# A minibinder against a Microgenomates Nudix hydrolase domain

## The starting design

The starting design is a 76-residue minibinder with three helices and a long loop between the second and third. Its target is a Nudix hydrolase domain-containing protein from the Microgenomates group.

Target: MAERKEAHEKHGVVFILFDGKRLQLEERIKPQDQFFGYTVIPGGKIEPGEEIYSALRRELLEEYGVKLKEAFGLGDVQRVEDGGSLNVLHIFLVTRWDGDLSNPEGVNRHIEATFSEAGVLCRHPISQKILELLEGKLFGQDC

Starting binder: PSEEEEEAYREALREAVEQAEEILERMKEEGADPEEYRSLLVMYKVGKLMLRDSAFREDPSPDIPLIANYRKNYLQ

Predicted complex (target, then binder):
Amino acid sequence: MAERKEAHEKHGVVFILFDGKRLQLEERIKPQDQFFGYTVIPGGKIEPGEEIYSALRRELLEEYGVKLKEAFGLGDVQRVEDGGSLNVLHIFLVTRWDGDLSNPEGVNRHIEATFSEAGVLCRHPISQKILELLEGKLFGQDC
Amino acid sequence: PSEEEEEAYREALREAVEQAEEILERMKEEGADPEEYRSLLVMYKVGKLMLRDSAFREDPSPDIPLIANYRKNYLQ
């Protein structure tokens, strides 16, 4: 029985692991990746039936080998993909975790960067929007 | 997590944030290197956010990366 694929909302989590000085970025190095050649803020898909915090916990463990302890929601970033699908990225600032950061899957290259360095390295428009959302959260209420 | 451990975490964080605020004011008055000022300012803003109620929290970690990096880079 052929399964009909509808143009749908896709949901993902994106996480900014911040240790007080630097945050974690990843360089996408697989040619078939839609972000091939970009340095981006890490994240992953929310699986069908998966709660947002379960997805965040799972992605941190899979990509960095750490146990989530504390995170702050920063809002979402939405993008209409080619073909009309809506991609909704739920953005988190992660400030506490248990374990040492590692690269268990070894699929992408991990990069540590200051906030200023991330602004230069993250050239994809989606990553720029995520950094703008973080900046607004940190600085926008003090005016 | 024990209430005592979480209180110690928040006290250490509050102290770091208060000290960072004082350092930032001095840097502004003395015309410090803009990149050093920006780095501490970002740490300070994140620290203040962490003192607010979080959107998600699990069992506390004994490791507090922000405080450790603050102490390493700004307290000598």

Binder helix 2 lays V42, V46, L49 and M50 across a hydrophobic surface that includes target F18, F72, F115 and L138. The loop follows the target strand around A71, helix 1 reaches target E70 and R96, and helix 3 meets the target loop from D19 to K21.

All structures and effects described here come from computation, with no experimental measurement. Each trial is compared with the baseline, the best design so far, and its mutations are kept only if it ranks higher.

## The helices and the target's flanking sites

Trial 1 makes L66Q in helix 3, and the design ranks far worse. Binder L66 rests against target G20 and forms a backbone hydrogen bond with target D19. The variant has no reliable pose. Glutamine could make the same backbone bond, so the side chain is the likelier cause.

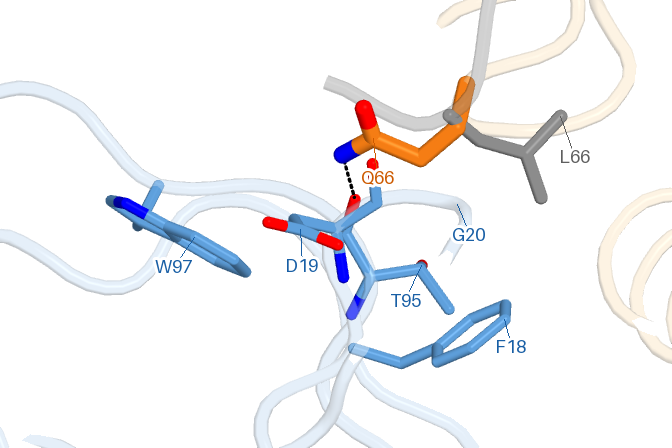
L66Q beside target F18, D19 and G20, with the old side chain gray, the new one orange and target residues blue. These views use one predicted model apiece and draw its polar contacts as dashes; the description keeps to bonds found in a majority of the models.

With M43A, K45N and S61G in trial 2, predicted affinity decreases. Binder A43 loses methionine's contact with target G20. N45 hydrogen-bonds to the backbone of target L138 but gives up F139, and G61 loses the backbone bond to target R96. Binder V46 also leaves target F18 and L138. Thinner packing may be responsible, though no single mutation can be blamed.

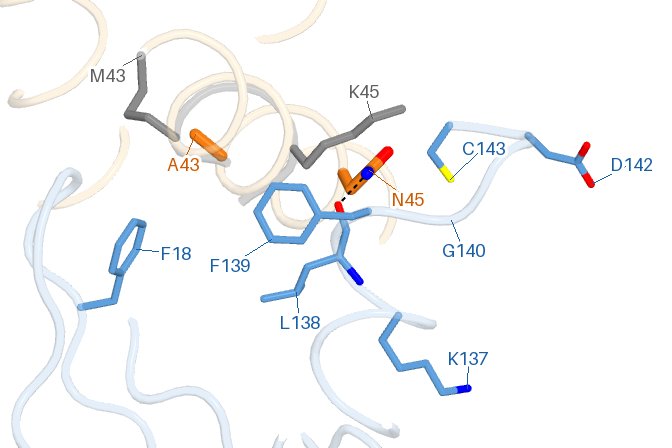
K45N and M43A with target F18, L138 and F139.

Trial 3 combines E35P, R38W and E58D and ranks lower. Binder E35 and R38 both hydrogen-bond to target S116, and R38 also meets target F115 and pairs with E135. Neither replacement holds a stable contact. Binder D58 preserves the salt bridge to target R57 and the backbone bond to K69, which points toward the helix 2 mutations.

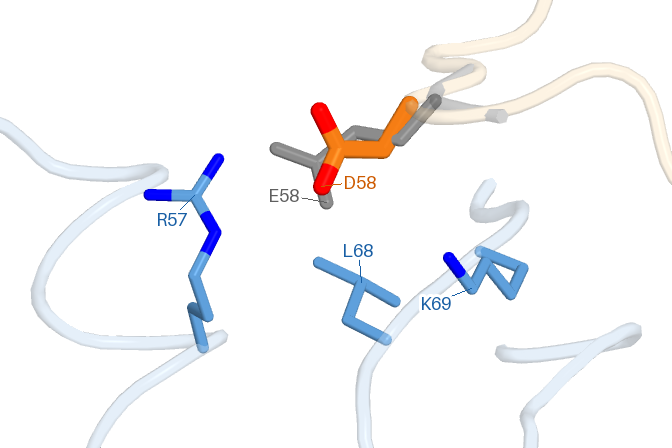
E58D with target R57, L68 and K69.

## The loop and its neighbours along the target's strands

Y9W, D53R and F56Y together rank worse in trial 4. Binder W9 lacks the hydroxyl of tyrosine and loses the hydrogen bond to target E70, along with most contact with R96. Binder R53, like the aspartate, only grazes target F72. Y56 keeps phenylalanine's contacts and adds a hydrogen bond to target R57, so the losses at position 9 are a plausible cause.

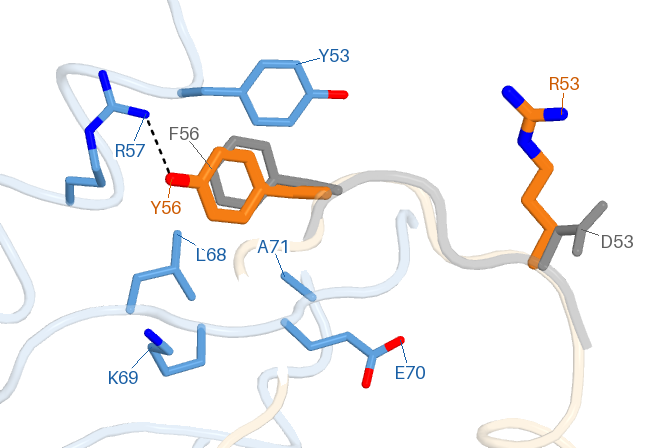
F56Y and D53R with target Y53, R57, L68 and A71.

In trial 5, E35G, R52M and F56Y bring a large decrease in predicted affinity. Glycine cannot make binder E35's hydrogen bond to target S116 and may loosen the helix, while binder R52 has little contact to lose. With no trustworthy pose, the three effects cannot be separated.

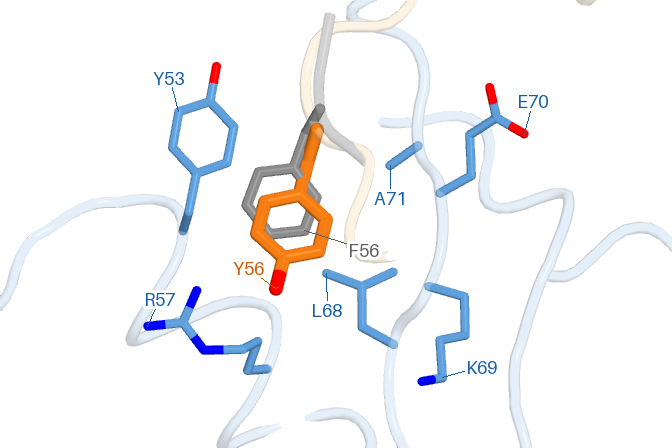
F56Y with target Y53, R57, L68 and A71.

Trial 6 introduces E6N, R38I and F56N and ranks far lower. The mutations remove the charges that pair with target R96 and E135, and the ring that lies against target Y53 and L68. Any of these losses could matter, and the variant cannot be placed with confidence.

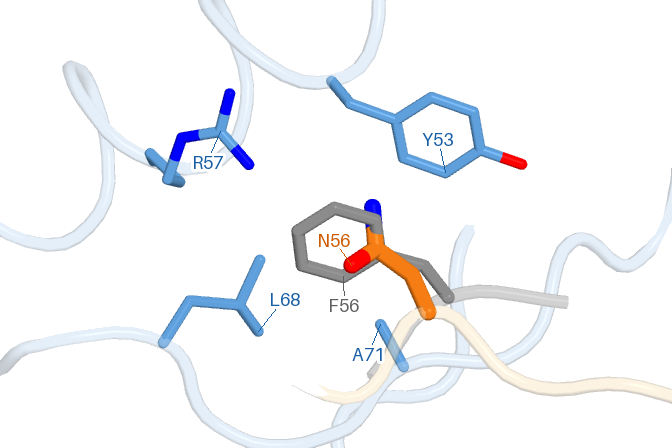
F56N with target Y53, R57, L68 and A71.

S61D alone ranks worse in trial 7. An aspartate near target R96 might be expected to form a salt bridge, but it hardly reaches that residue, and serine's backbone bond to it disappears. Binder D59 picks up a backbone bond to R96, while binder L66 loses its bond to target D19. The loop appears to rearrange at a net cost.

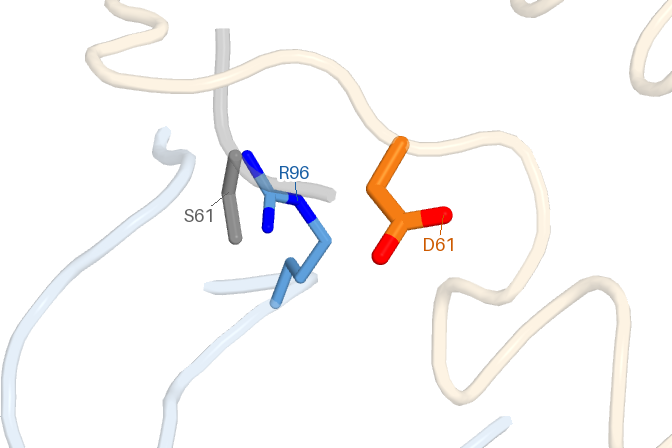
S61D near target R96, with the old binder laid onto the new pose.

## Helix 2 and the surface around target G20 and F72

Trial 8 makes M43L, and predicted affinity decreases sharply. Binder M43 lies against target G20, where the lack of a side chain lets a partner approach the backbone. Leucine may fit that spot poorly despite its similar hydrophobicity, but no dependable pose is available to confirm this.

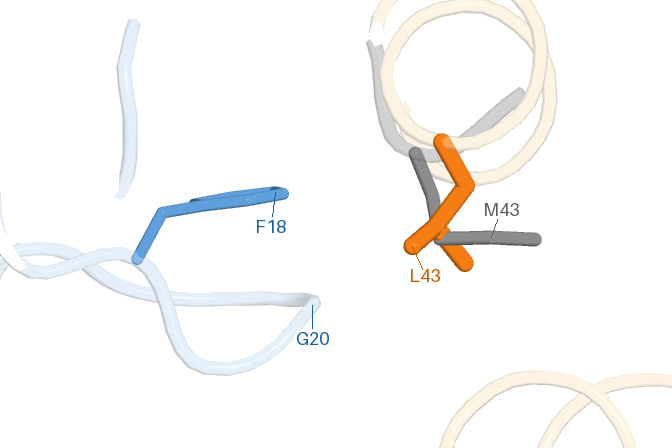
M43L with target F18 and G20.

M50I, R57Q and N69M rank far worse in trial 9. They replace binder side chains in three regions: M50 against target F72 and T95, R57 paired with target E70, and N69 hydrogen-bonded to the backbone of target D19. The variant's placement is uncertain, so the cost cannot be divided among them.

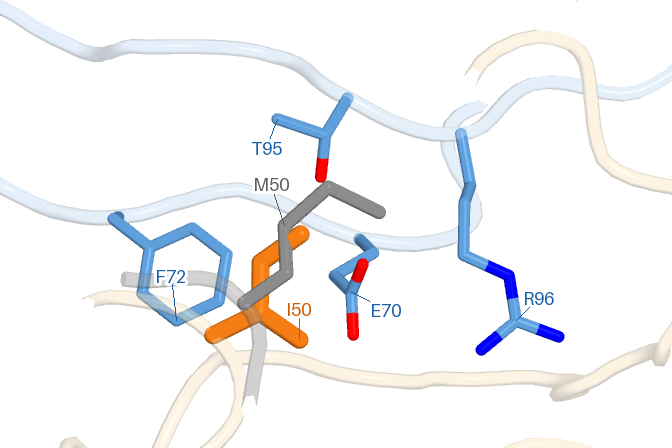
M50I with target E70, F72, T95 and R96.

Trial 10, S54Y, ranks lower. The binder's small serine sits against target F72, whereas tyrosine only brushes it. Binder A55 loses its backbone bond to target Y53, and P65 leaves target D19 and W97. The bulky ring probably displaces the loop instead of stacking on F72.

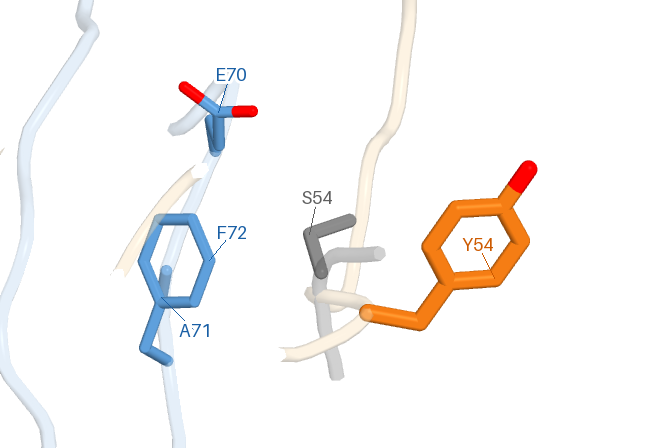
S54Y with target E70, A71 and F72.

With D53Q, S61D and Y70F in trial 11, predicted affinity increases, and all three enter the baseline. Longer and neutral, binder Q53 settles against target F72 and hydrogen-bonds to the backbone of G73. Binder L49 gains target L138 and R52 bonds to the backbone of target K137, although some contacts elsewhere are lost. Binder D61 again scarcely meets target R96, and F70 makes no lasting contact. Since S61D alone ranks worse, Q53 is the likeliest contributor, but it is not tested separately.

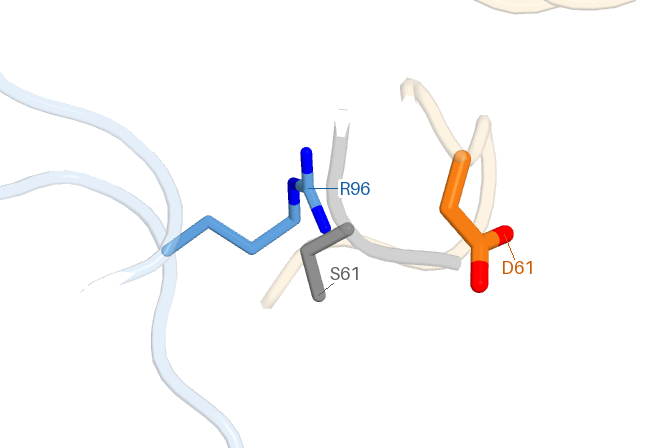
S61D near target R96, with the old binder laid onto the new pose.

## From the loop to the target's helices and R96

Trial 12 lengthens an acidic side chain with D59E and ranks worse. Both binder residues form a salt bridge with target K69 and a backbone bond to R96. The contacts do not explain the difference.

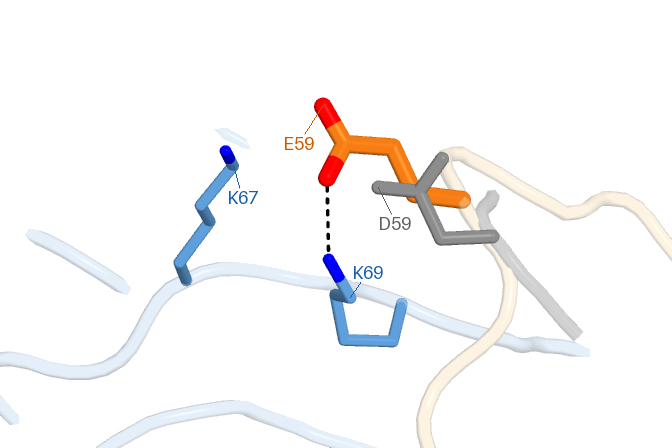
D59E with target K67 and K69.

Predicted affinity decreases with F56I in trial 13. Binder I56 keeps the backbone bond to target A71 and the contact with Y53, but exchanges target L68 and K69 for F92. A broad, flat ring seems to cover this patch better than a short, branched side chain.

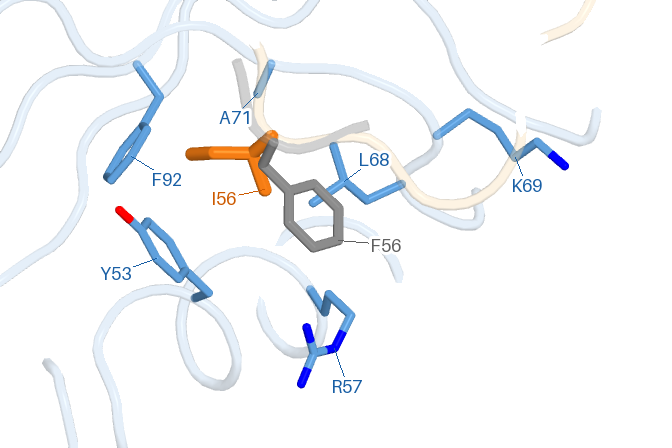
F56I with target Y53, L68, K69, A71 and F92.

Trial 14 combines R38H, M43T and L66H and ranks about the same, so the baseline stays. Binder H38 loses target F115. T43 touches target F18 and G20 and hydrogen-bonds to the G20 backbone. H66 shifts toward target T95, R96 and W97, bonding to the T95 backbone. Gains and losses may cancel. Despite trials 1 and 8, positions 43 and 66 can accept polar residues, at least in this combination.

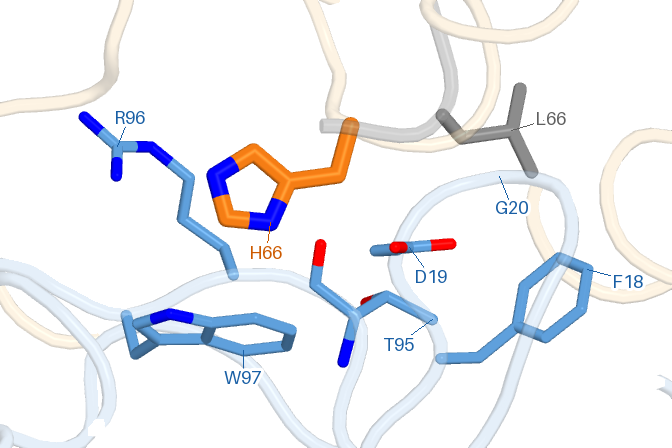
L66H with target D19, T95, R96 and W97.

A55M ranks far worse in trial 15. Binder A55 sits against target F72, while methionine reaches to target Y53 and G73 instead. Binder L49 loses target L138, and R52 loses its bond to target K137. The extra bulk likely shifts the adjoining end of helix 2.

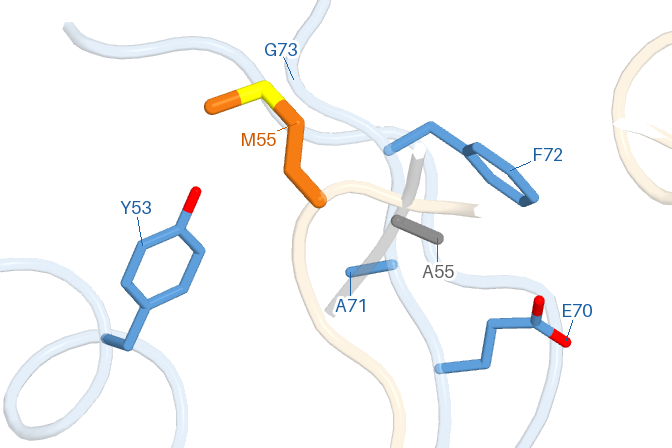
A55M with target Y53, F72 and G73.

Trial 16 makes R38Y, which ranks better and joins the baseline. By now binder R38 only lies against target F115, without its original salt bridge. Tyrosine contacts both target F115 and S116, suggesting that its ring covers this helix more fully. The fit seems specific, since tryptophan and histidine make little contact here in their combined trials.

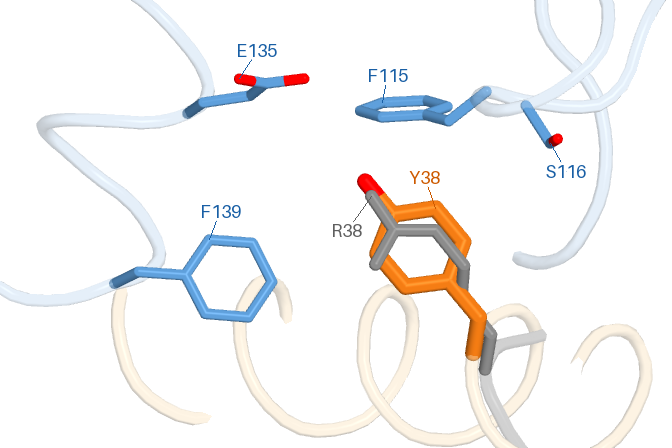
R38Y with target F115, S116, E135 and F139.

V46Y, L49Y and R52W cause a large decrease in predicted affinity in trial 17. Binder V46 and L49 fit against target F18, F72 and L138, and R52 bonds to the backbone of target K137. Three large rings probably crowd this surface, though the variant has no credible pose to show it.

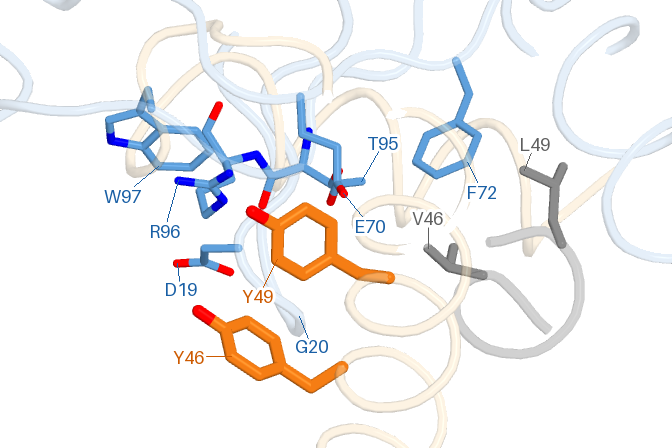
L49Y and V46Y with target G20, F72 and T95, the variant laid onto the earlier design's pose.

In trial 18, P60V ranks higher and is kept. Neither proline nor valine makes much contact with target R96. However, binder D59 gains a salt bridge to R96 and binder R52 gains one to target D142, while F56 and E58 let go of target K69. Removing proline's backbone constraint may allow the loop to settle differently.

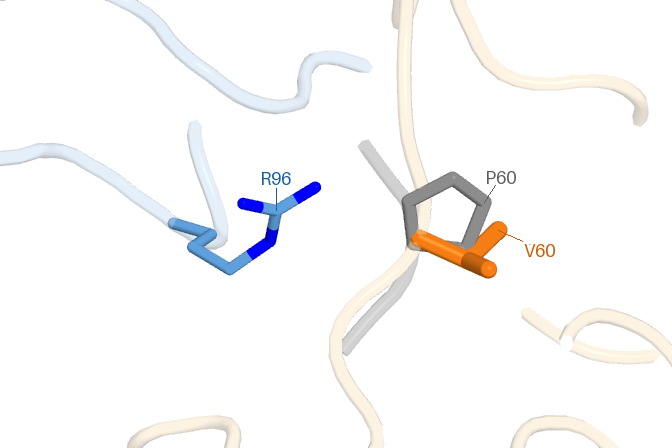
P60V near target R96.

## The whole interface

The best design overall carries R38Y, D53Q, P60V, S61D and Y70F. It ranks far better than the start, and its interface is predicted with confidence.

Final binder: PSEEEEEAYREALREAVEQAEEILERMKEEGADPEEYYSLLVMYKVGKLMLRQSAFREDVDPDIPLIANFRKNYLQ

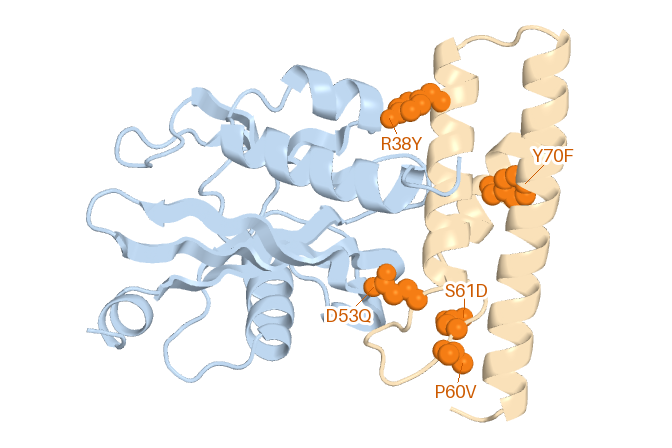
The final complex, with the target pale blue, the binder pale orange and side chains that differ from the start as orange spheres.

The predictions favor a hydrophobic face on binder helix 2, with L41, V42, V46, L49 and M50 covering target F18, F72, F115, L138 and F139. At its edges, they favor methionine over leucine at binder position 43, against target G20, and tyrosine at 38, beside target S116.

In the binder's loop, they favor small residues at 54 and 55 near target F72, phenylalanine at 56 against target Y53 and L68, and valine over proline at 60. Glutamine at 53 is supported only in combination. Polar contacts surround this core: binder Y9 and R57 meet target E70, D59 pairs with target K69 and R96, and K45 and R52 pair with target D142. In helix 3, binder L66 and N69 hold the target loop at D19 and G20.

The predictions disfavor added bulk near target F72, several large rings at once on helix 2, and glutamine at binder position 66. Even conservative mutations such as M43L and D59E lower predicted affinity, so this target appears to select for side-chain shape and length as well as chemical type.